User: The target is a bacterial DUF3013 family protein, with this sequence: MKKATMLTYLEEQLEKHLGDYEVGLDWDRKNHTIEVIVRLYAENNEQVAIDDVDGTLSEEEFIEFEDGLLFYNPQKSVVDDEEYLVTIPYEGKKGLRKAVLDGFIHYLKVVLDEGQSDLLDFLSDETAEVFELHWEPADFEAMIKKVAETEKEQWIAYPSY

The starting minibinder is: QSEAEMEREERAMYSLLEMYRDGEIDADELLAEMARYFDDEAEVEELRAALANGASYEDLERFLRRRRRRRRRHLRFSPEEQQ

Computed backbone of the complex, before any changes:
Amino acid sequence: MKKATMLTYLEEQLEKHLGDYEVGLDWDRKNHTIEVIVRLYAENNEQVAIDDVDGTLSEEEFIEFEDGLLFYNPQKSVVDDEEYLVTIPYEGKKGLRKAVLDGFIHYLKVVLDEGQSDLLDFLSDETAEVFELHWEPADFEAMIKKVAETEKEQWIAYPSY
Amino acid sequence: QSEAEMEREERAMYSLLEMYRDGEIDADELLAEMARYFDDEAEVEELRAALANGASYEDLERFLRRRRRRRRRHLRFSPEEQQ
């Protein structure tokens, strides 16, 4: 615990604040990215097992949704923004301000809480055609500013390897 | 394409990747079997290039995860045009 990195700090904070959700981390050392992977589930409450020849859906009785949030190095990473809910640049080995990571964690909780509710509404509304998570840059920035008001400026380094 | 069909396809592709990791199939076999599930020749070419460059299992697993996300980032009912 003597020196946190973006990877260890995110892992700890995701478990602490988002432990009710399935959240994973993927450190792509070659492309210089850390991805937060989120999954949302909703139980199929149709009361009837699906009569599909593929028993997997009927056995699990869940709808699964996945999205990704990416931390990247603007000078080294190759990134396709369309693959992610959000992409967030970090500053090389210096990493990111702790307030940015804390704001990310707290805002991600808002996004996932709203997304879980929206997913359940989507499944119960037969007229709904699409479900997706929503990330609002202005709300994210506001959360960072709110957290920064009570924290000393501190940097969390990108993991060295 | 239904959610059930997409999930079954995804499991099949991960199973193929595991077989490749375990040496049960080679890169040419992996590419041929995976290509059956791809709608886009660009994805086939991306996989081919990755294999030619010696992609690790971790690289290939990431490739599949990114592909899965492109198809599932927006859950939808089946398109009316495909029903």

All structures and effects here are computed rather than measured, and rest on a model's assessment of the predicted interface.

What happens when the binder takes R8N, D59T and R73F?

Reply: This mutant is predicted to be damaging. R8, in helix 1, has no stable contact, but in helix 4, D59 forms a salt bridge with the target's K30 and R73 with its D67. Losing those charge pairs may be the cause, though the mutant cannot be placed reliably on the target.

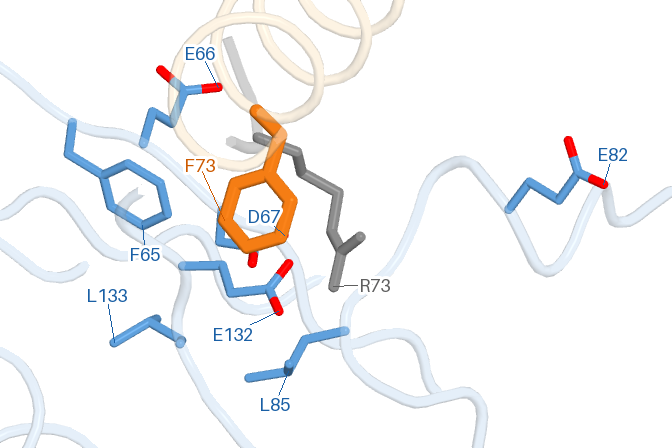
R73F, overlaid on the earlier design's pose near target E66 and D67, with the old side chain gray, the new one orange and target residues blue. Throughout, dashed lines are the polar contacts of just the one model drawn; the discussion ignores those that don't recur across predictions.

User: What about R65Y, R68K and F77N?

Reply: The prediction is damaging, so the starting design remains the running best. In helix 4, R65 pairs with the target's D26 and E35, and R68 with its E64 and E66. F77, in the tail beyond that helix, rests against target F122. Tyrosine removes a charge, lysine shortens a side chain and asparagine gives up a hydrophobic ring. Any could matter, and the new contacts are uncertain.

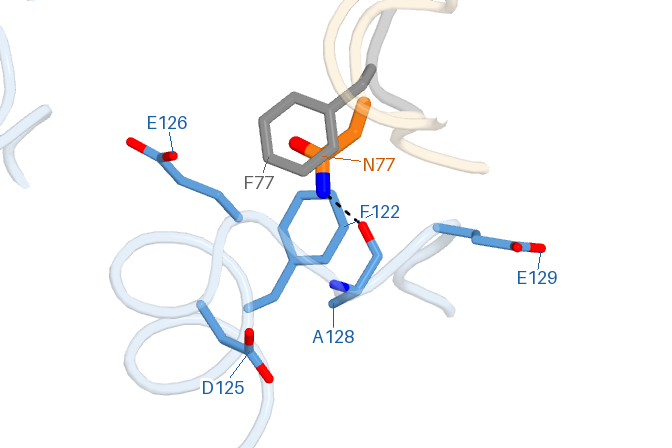
F77N beside target F122, E126 and A128.

User: How does R72L fare?

Reply: R72L is predicted to be advantageous and becomes the running best. The arginine, late in helix 4, hydrogen bonds to the backbone of target E64. Leucine instead lies against target E66, and their backbones hydrogen bond. The binder's R69 also gains contact with E66, while its F77 loses target E126. A shorter, nonpolar side chain plausibly lets the main chains come together.

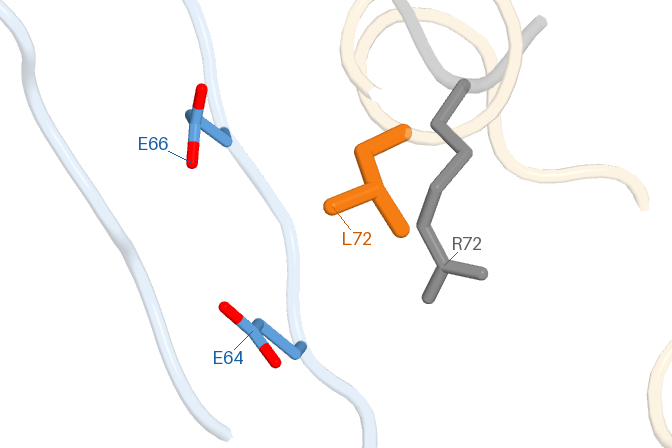
R72L with target E64 and E66.

User: And R65E?

Reply: It is predicted to be strongly damaging. R65 forms a salt bridge with the target's D26 and leans on its I37. The mutant has no dependable pose, but glutamate would put negative charge beside target D26 and E35, making repulsion a likely explanation.

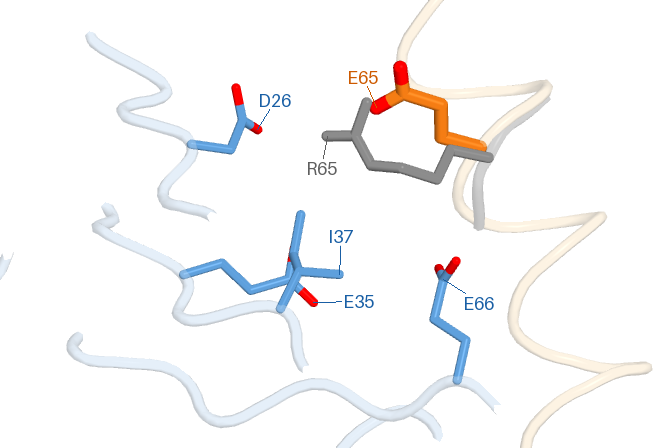
R65E near target D26, E35 and I37.

User: What do I25L, R69M and R73Q do?

Reply: Together they are predicted to be highly damaging. The binder's I25 sits in a loop with no lasting target contact. Its R69 pairs with target E35 and E66, and its R73 with D67. Neutral replacements cannot keep those salt bridges, but with the pose unresolved, no single mutation can be blamed.

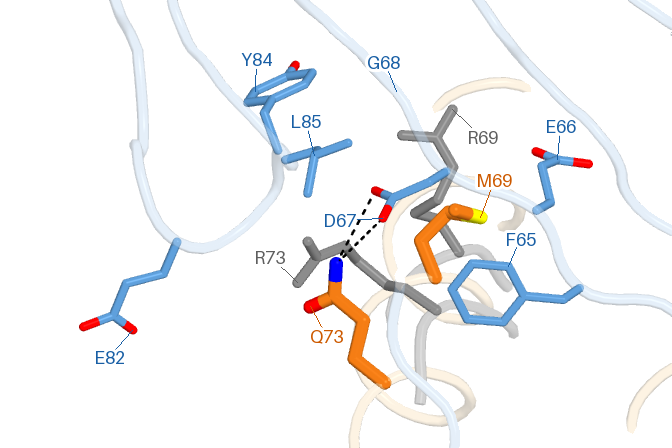
R69M and R73Q around target E66, D67 and Y84.

User: What about E3D, R65Y and R68S?

Reply: These are predicted to be severely damaging. E3, in helix 1, makes no consistent contact. The other mutations remove the arginines that pair with the target's D26, E64 and E66, and serine is probably too short to replace R68's reach. No trustworthy pose emerges. R65Y has now appeared in two unfavorable mutants, both also altered at 68.

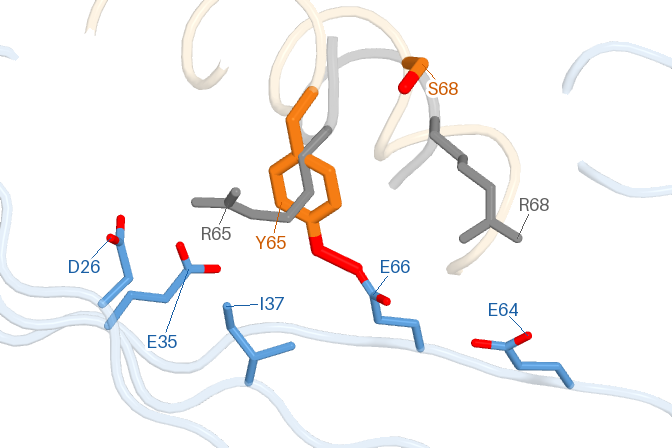
R65Y and R68S facing target D26, I37, E64 and E66.

User: How do F77I, S78E and P79F compare?

Reply: They are predicted to be tolerated, with no clear change, and are not kept. Isoleucine at 77 still meets the target's F122, although the backbone hydrogen bond to its E129 is lost. Tail positions 78 and 79 have no settled contact before or after. This suggests that an aliphatic side chain can stand in for the ring at 77.

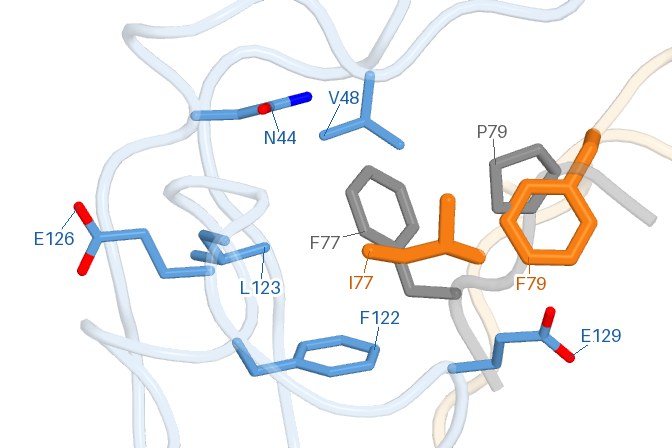
F77I and P79F near target F122, L123 and E129.

User: And R62K, R76K and P79A?

Reply: The combination is predicted to be damaging. R62, in helix 4, bridges the target's D26 and D28, while R76 lies against its V130 and P79 has no regular partner. Lysine keeps the charge but lacks arginine's broad hydrogen-bonding group, which may matter between aspartates. That is tentative, since the mutant's placement is uncertain.

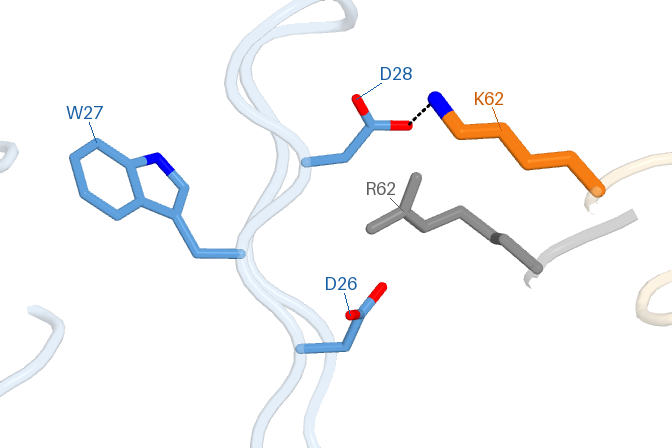
R62K next to target D26, W27 and D28.

User: What comes of H74T and E81S?

Reply: The pair is predicted to be advantageous, and both join the running best. At the start of the tail, threonine touches and hydrogen bonds to the target's E132, just as histidine does. Neither residue at 81 holds on to the target. The contacts do not explain the gain, although removing a negative charge near an acidic target could help.

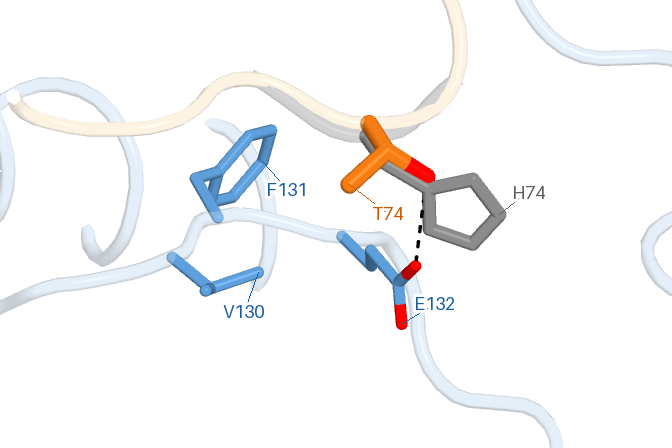
H74T with target V130, F131 and E132.

User: What about R69Q and F77E?

Reply: This pair is predicted to be very damaging, and its contacts cannot be established. Glutamine gives up R69's salt bridges with the target's E35 and E66. Glutamate at 77 would set a charge against target F122, amid acidic neighbors, where a hydrophobic residue seems better suited. Either could contribute.

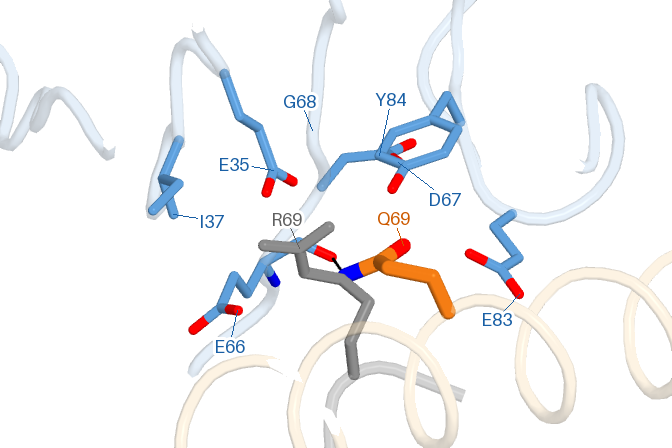
R69Q near target E35, I37 and E66.

User: How about R69I, R73Q and Q82R?

Reply: Advantageous is the prediction, and all three are carried forward. I69 loses the arginine's salt bridges but stays against target E66 and D67 and adds hydrophobic contact with I37. Q73 trades its salt bridge to D67 for a hydrogen bond, and also bonds to the backbones of target E66 and E83. In the tail, Q82 only grazes target E126, whereas R82 hydrogen bonds to the backbones of F122 and D125. The binder's R66 also picks up target E35 and Y84.

The credit cannot be divided, but R73Q also appears in the damaging mutant with R69M, so its effect probably depends on its companions or is outweighed by them.

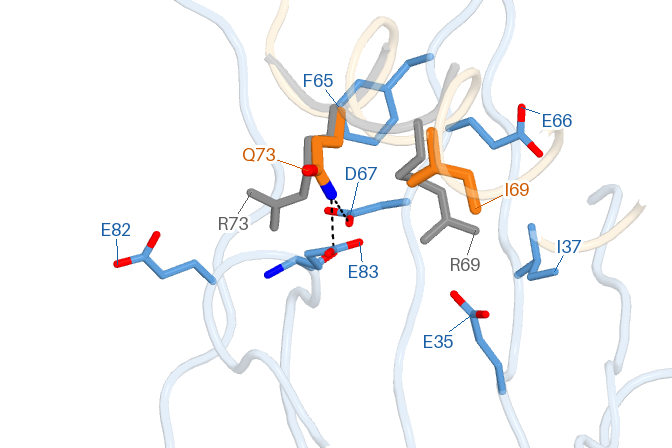
R69I and R73Q among target I37, E66, D67 and E83.

User: What do E3F, S56D and R65M do?

Reply: They are predicted to be advantageous and enter the running best together. E3 only brushes the target, whereas F3 settles against its I63 and E64. In the loop before helix 4, D56 turns serine's faint contact with target K30 into a salt bridge. M65 gives up the salt bridge to target D26 but lies against D26 and I37. Positive charge is thus dispensable at 65 in this setting, perhaps because methionine mimics arginine's flexible stem, though no mutation here is isolated.

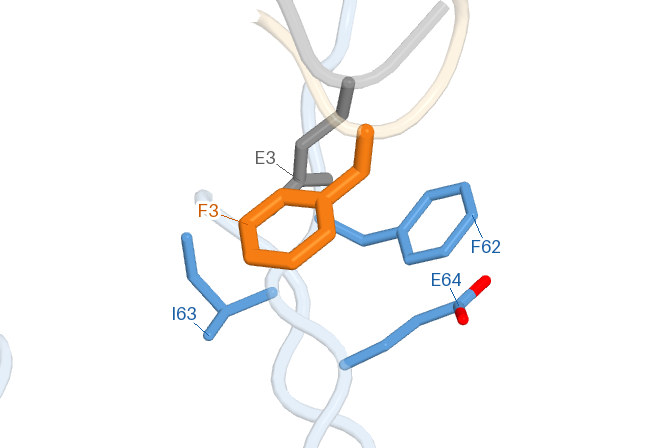
E3F beside target F62, I63 and E64.

User: And S2T with R76V?

Reply: These are predicted to be heavily damaging, and the model cannot settle on a pose. The binder's S2 has no persistent contact, and its R76 now only skims target E129 and V130. Such light contacts do not account for the loss.

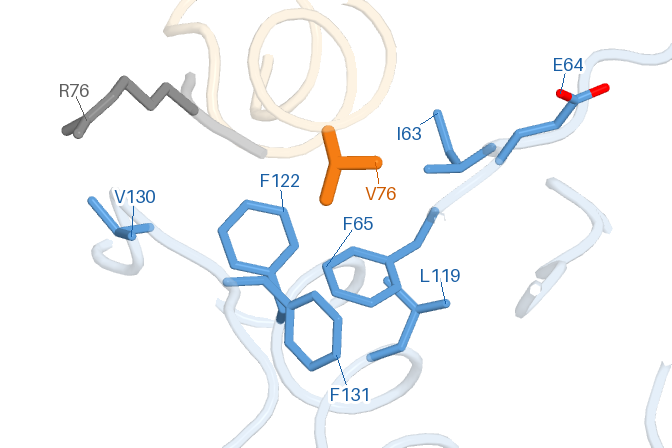
R76V, overlaid on the earlier design's pose, near target F122, V130 and F131.

User: What about S2T, R76V and F77I?

Reply: This mutant is predicted to be tolerated, leaving the running best unchanged. T2 makes no firm contact, and V76 lightly touches target F122 and E129. I77 keeps contact with F122 and the backbone bond to E129 but loses target L123. Adding F77I therefore offsets the previous loss, which hints that neighboring tail residues act jointly, though the contacts do not show how.

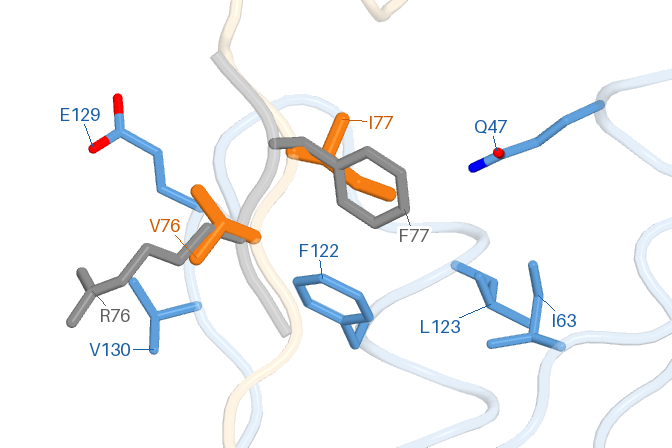
R76V and F77I near target F122, L123, E129 and V130.

User: What does S2T do alone?

Reply: It is predicted to be neutral and is not adopted. Neither residue at 2 engages the target steadily, although the binder's F3 loses contact with target E64. This points to R76V, alone or in concert with S2T, as the source of their joint loss.

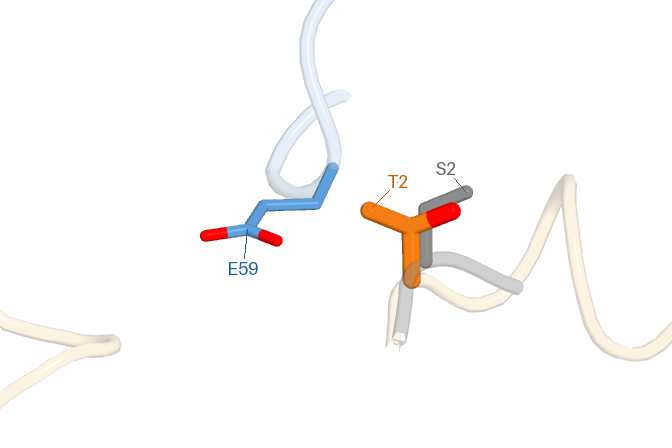
S2T with target E59.

User: How do D59N, I69Q and L75A fare?

Reply: The prediction is that they are strongly damaging. D59N removes a charge pairing with the target's K30, and I69Q puts a polar group by its I37. L75, in the tail, nestles among target F65, F122 and F131, a hydrophobic site that alanine would probably leave underfilled. Without a reliable pose, these remain competing explanations.

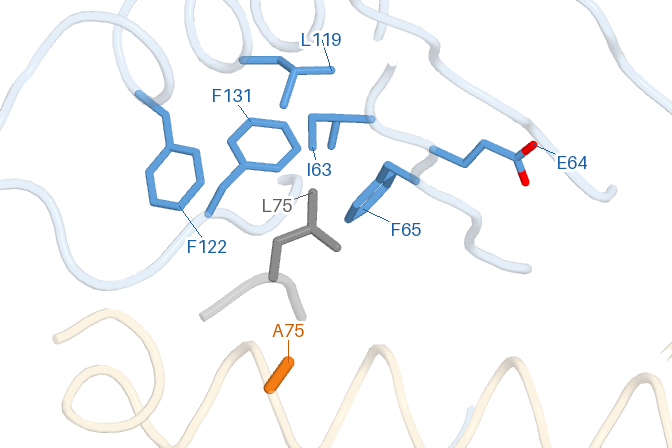
L75A, overlaid on the earlier design's pose, among target F65, F122 and F131.

User: And S2T, V44I and E46R?

Reply: They are predicted to be tolerated, with no real gain, and are not retained. Positions 44 and 46, in helix 3, stay out of steady contact. The binder's T2 and F3 now touch target E60, and its R71 gains a salt bridge to target D52 and a backbone bond to V53. Extra contacts need not improve a prediction.

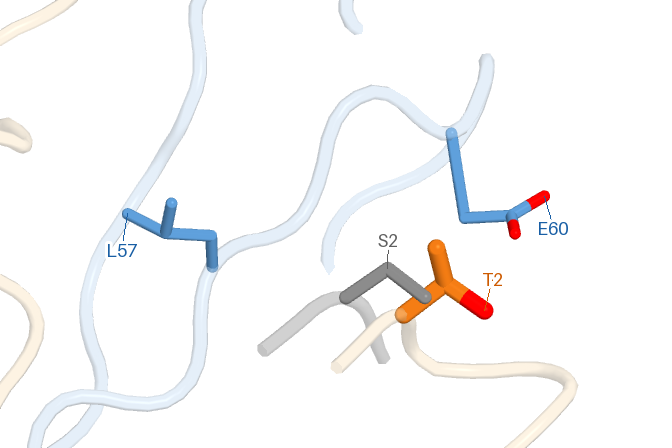
S2T near target L57 and E60.

User: Which design is best overall?

Reply: It carries E3F, S56D, R65M, R69I, R72L, R73Q, H74T, E81S and Q82R. It is predicted to be far better than the start and has a confidently modelled interface. Its sequence is: QSFAEMEREERAMYSLLEMYRDGEIDADELLAEMARYFDDEAEVEELRAALANGADYEDLERFLMRRRIRRLQTLRFSPESRQ

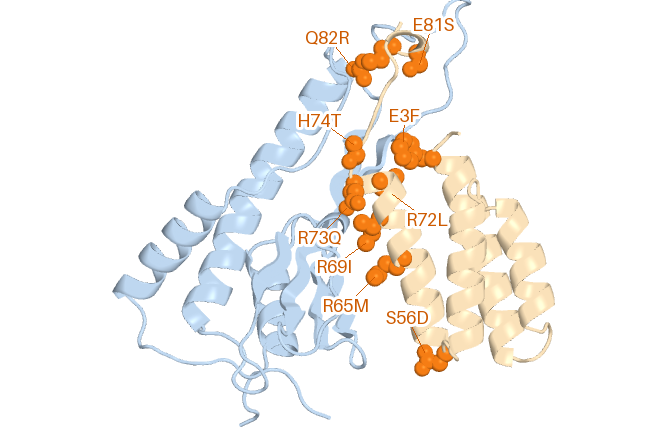
The whole final complex, with the target pale blue, the binder pale orange and the side chains that differ from the start as orange spheres.

User: What does this target want from a binder?

Reply: The predictions favor an interface carried by helix 4 and the tail, mixing charge pairs with hydrophobic contact. Binder arginines suit the acidic patches: R62 at target D26 and D28, R66 and R70 at E83, and R68 at E64 and E66. Binder aspartates at 56 and 59 complement target K30.

Not every position facing an acid needs a positive charge. The favored design sets M65 and I69 against target I37, and L72 against target F65 and E66, with neutral Q73 and T74 hydrogen bonding to target D67 and E132. In the tail, the predictions favor leucine at 75 among the target's phenylalanines, phenylalanine or isoleucine at 77 against F122, and R82 reaching the nearby target backbone. The binder's F3 adds contact with target I63.

The clearest thing to avoid is glutamate at 65. The predictions also caution against polar residues at 77, glutamine at 69, shrinking L75, replacing R62 or R68, neutralizing D59, and valine at 76 beside F77, although all of that evidence comes from combined mutations.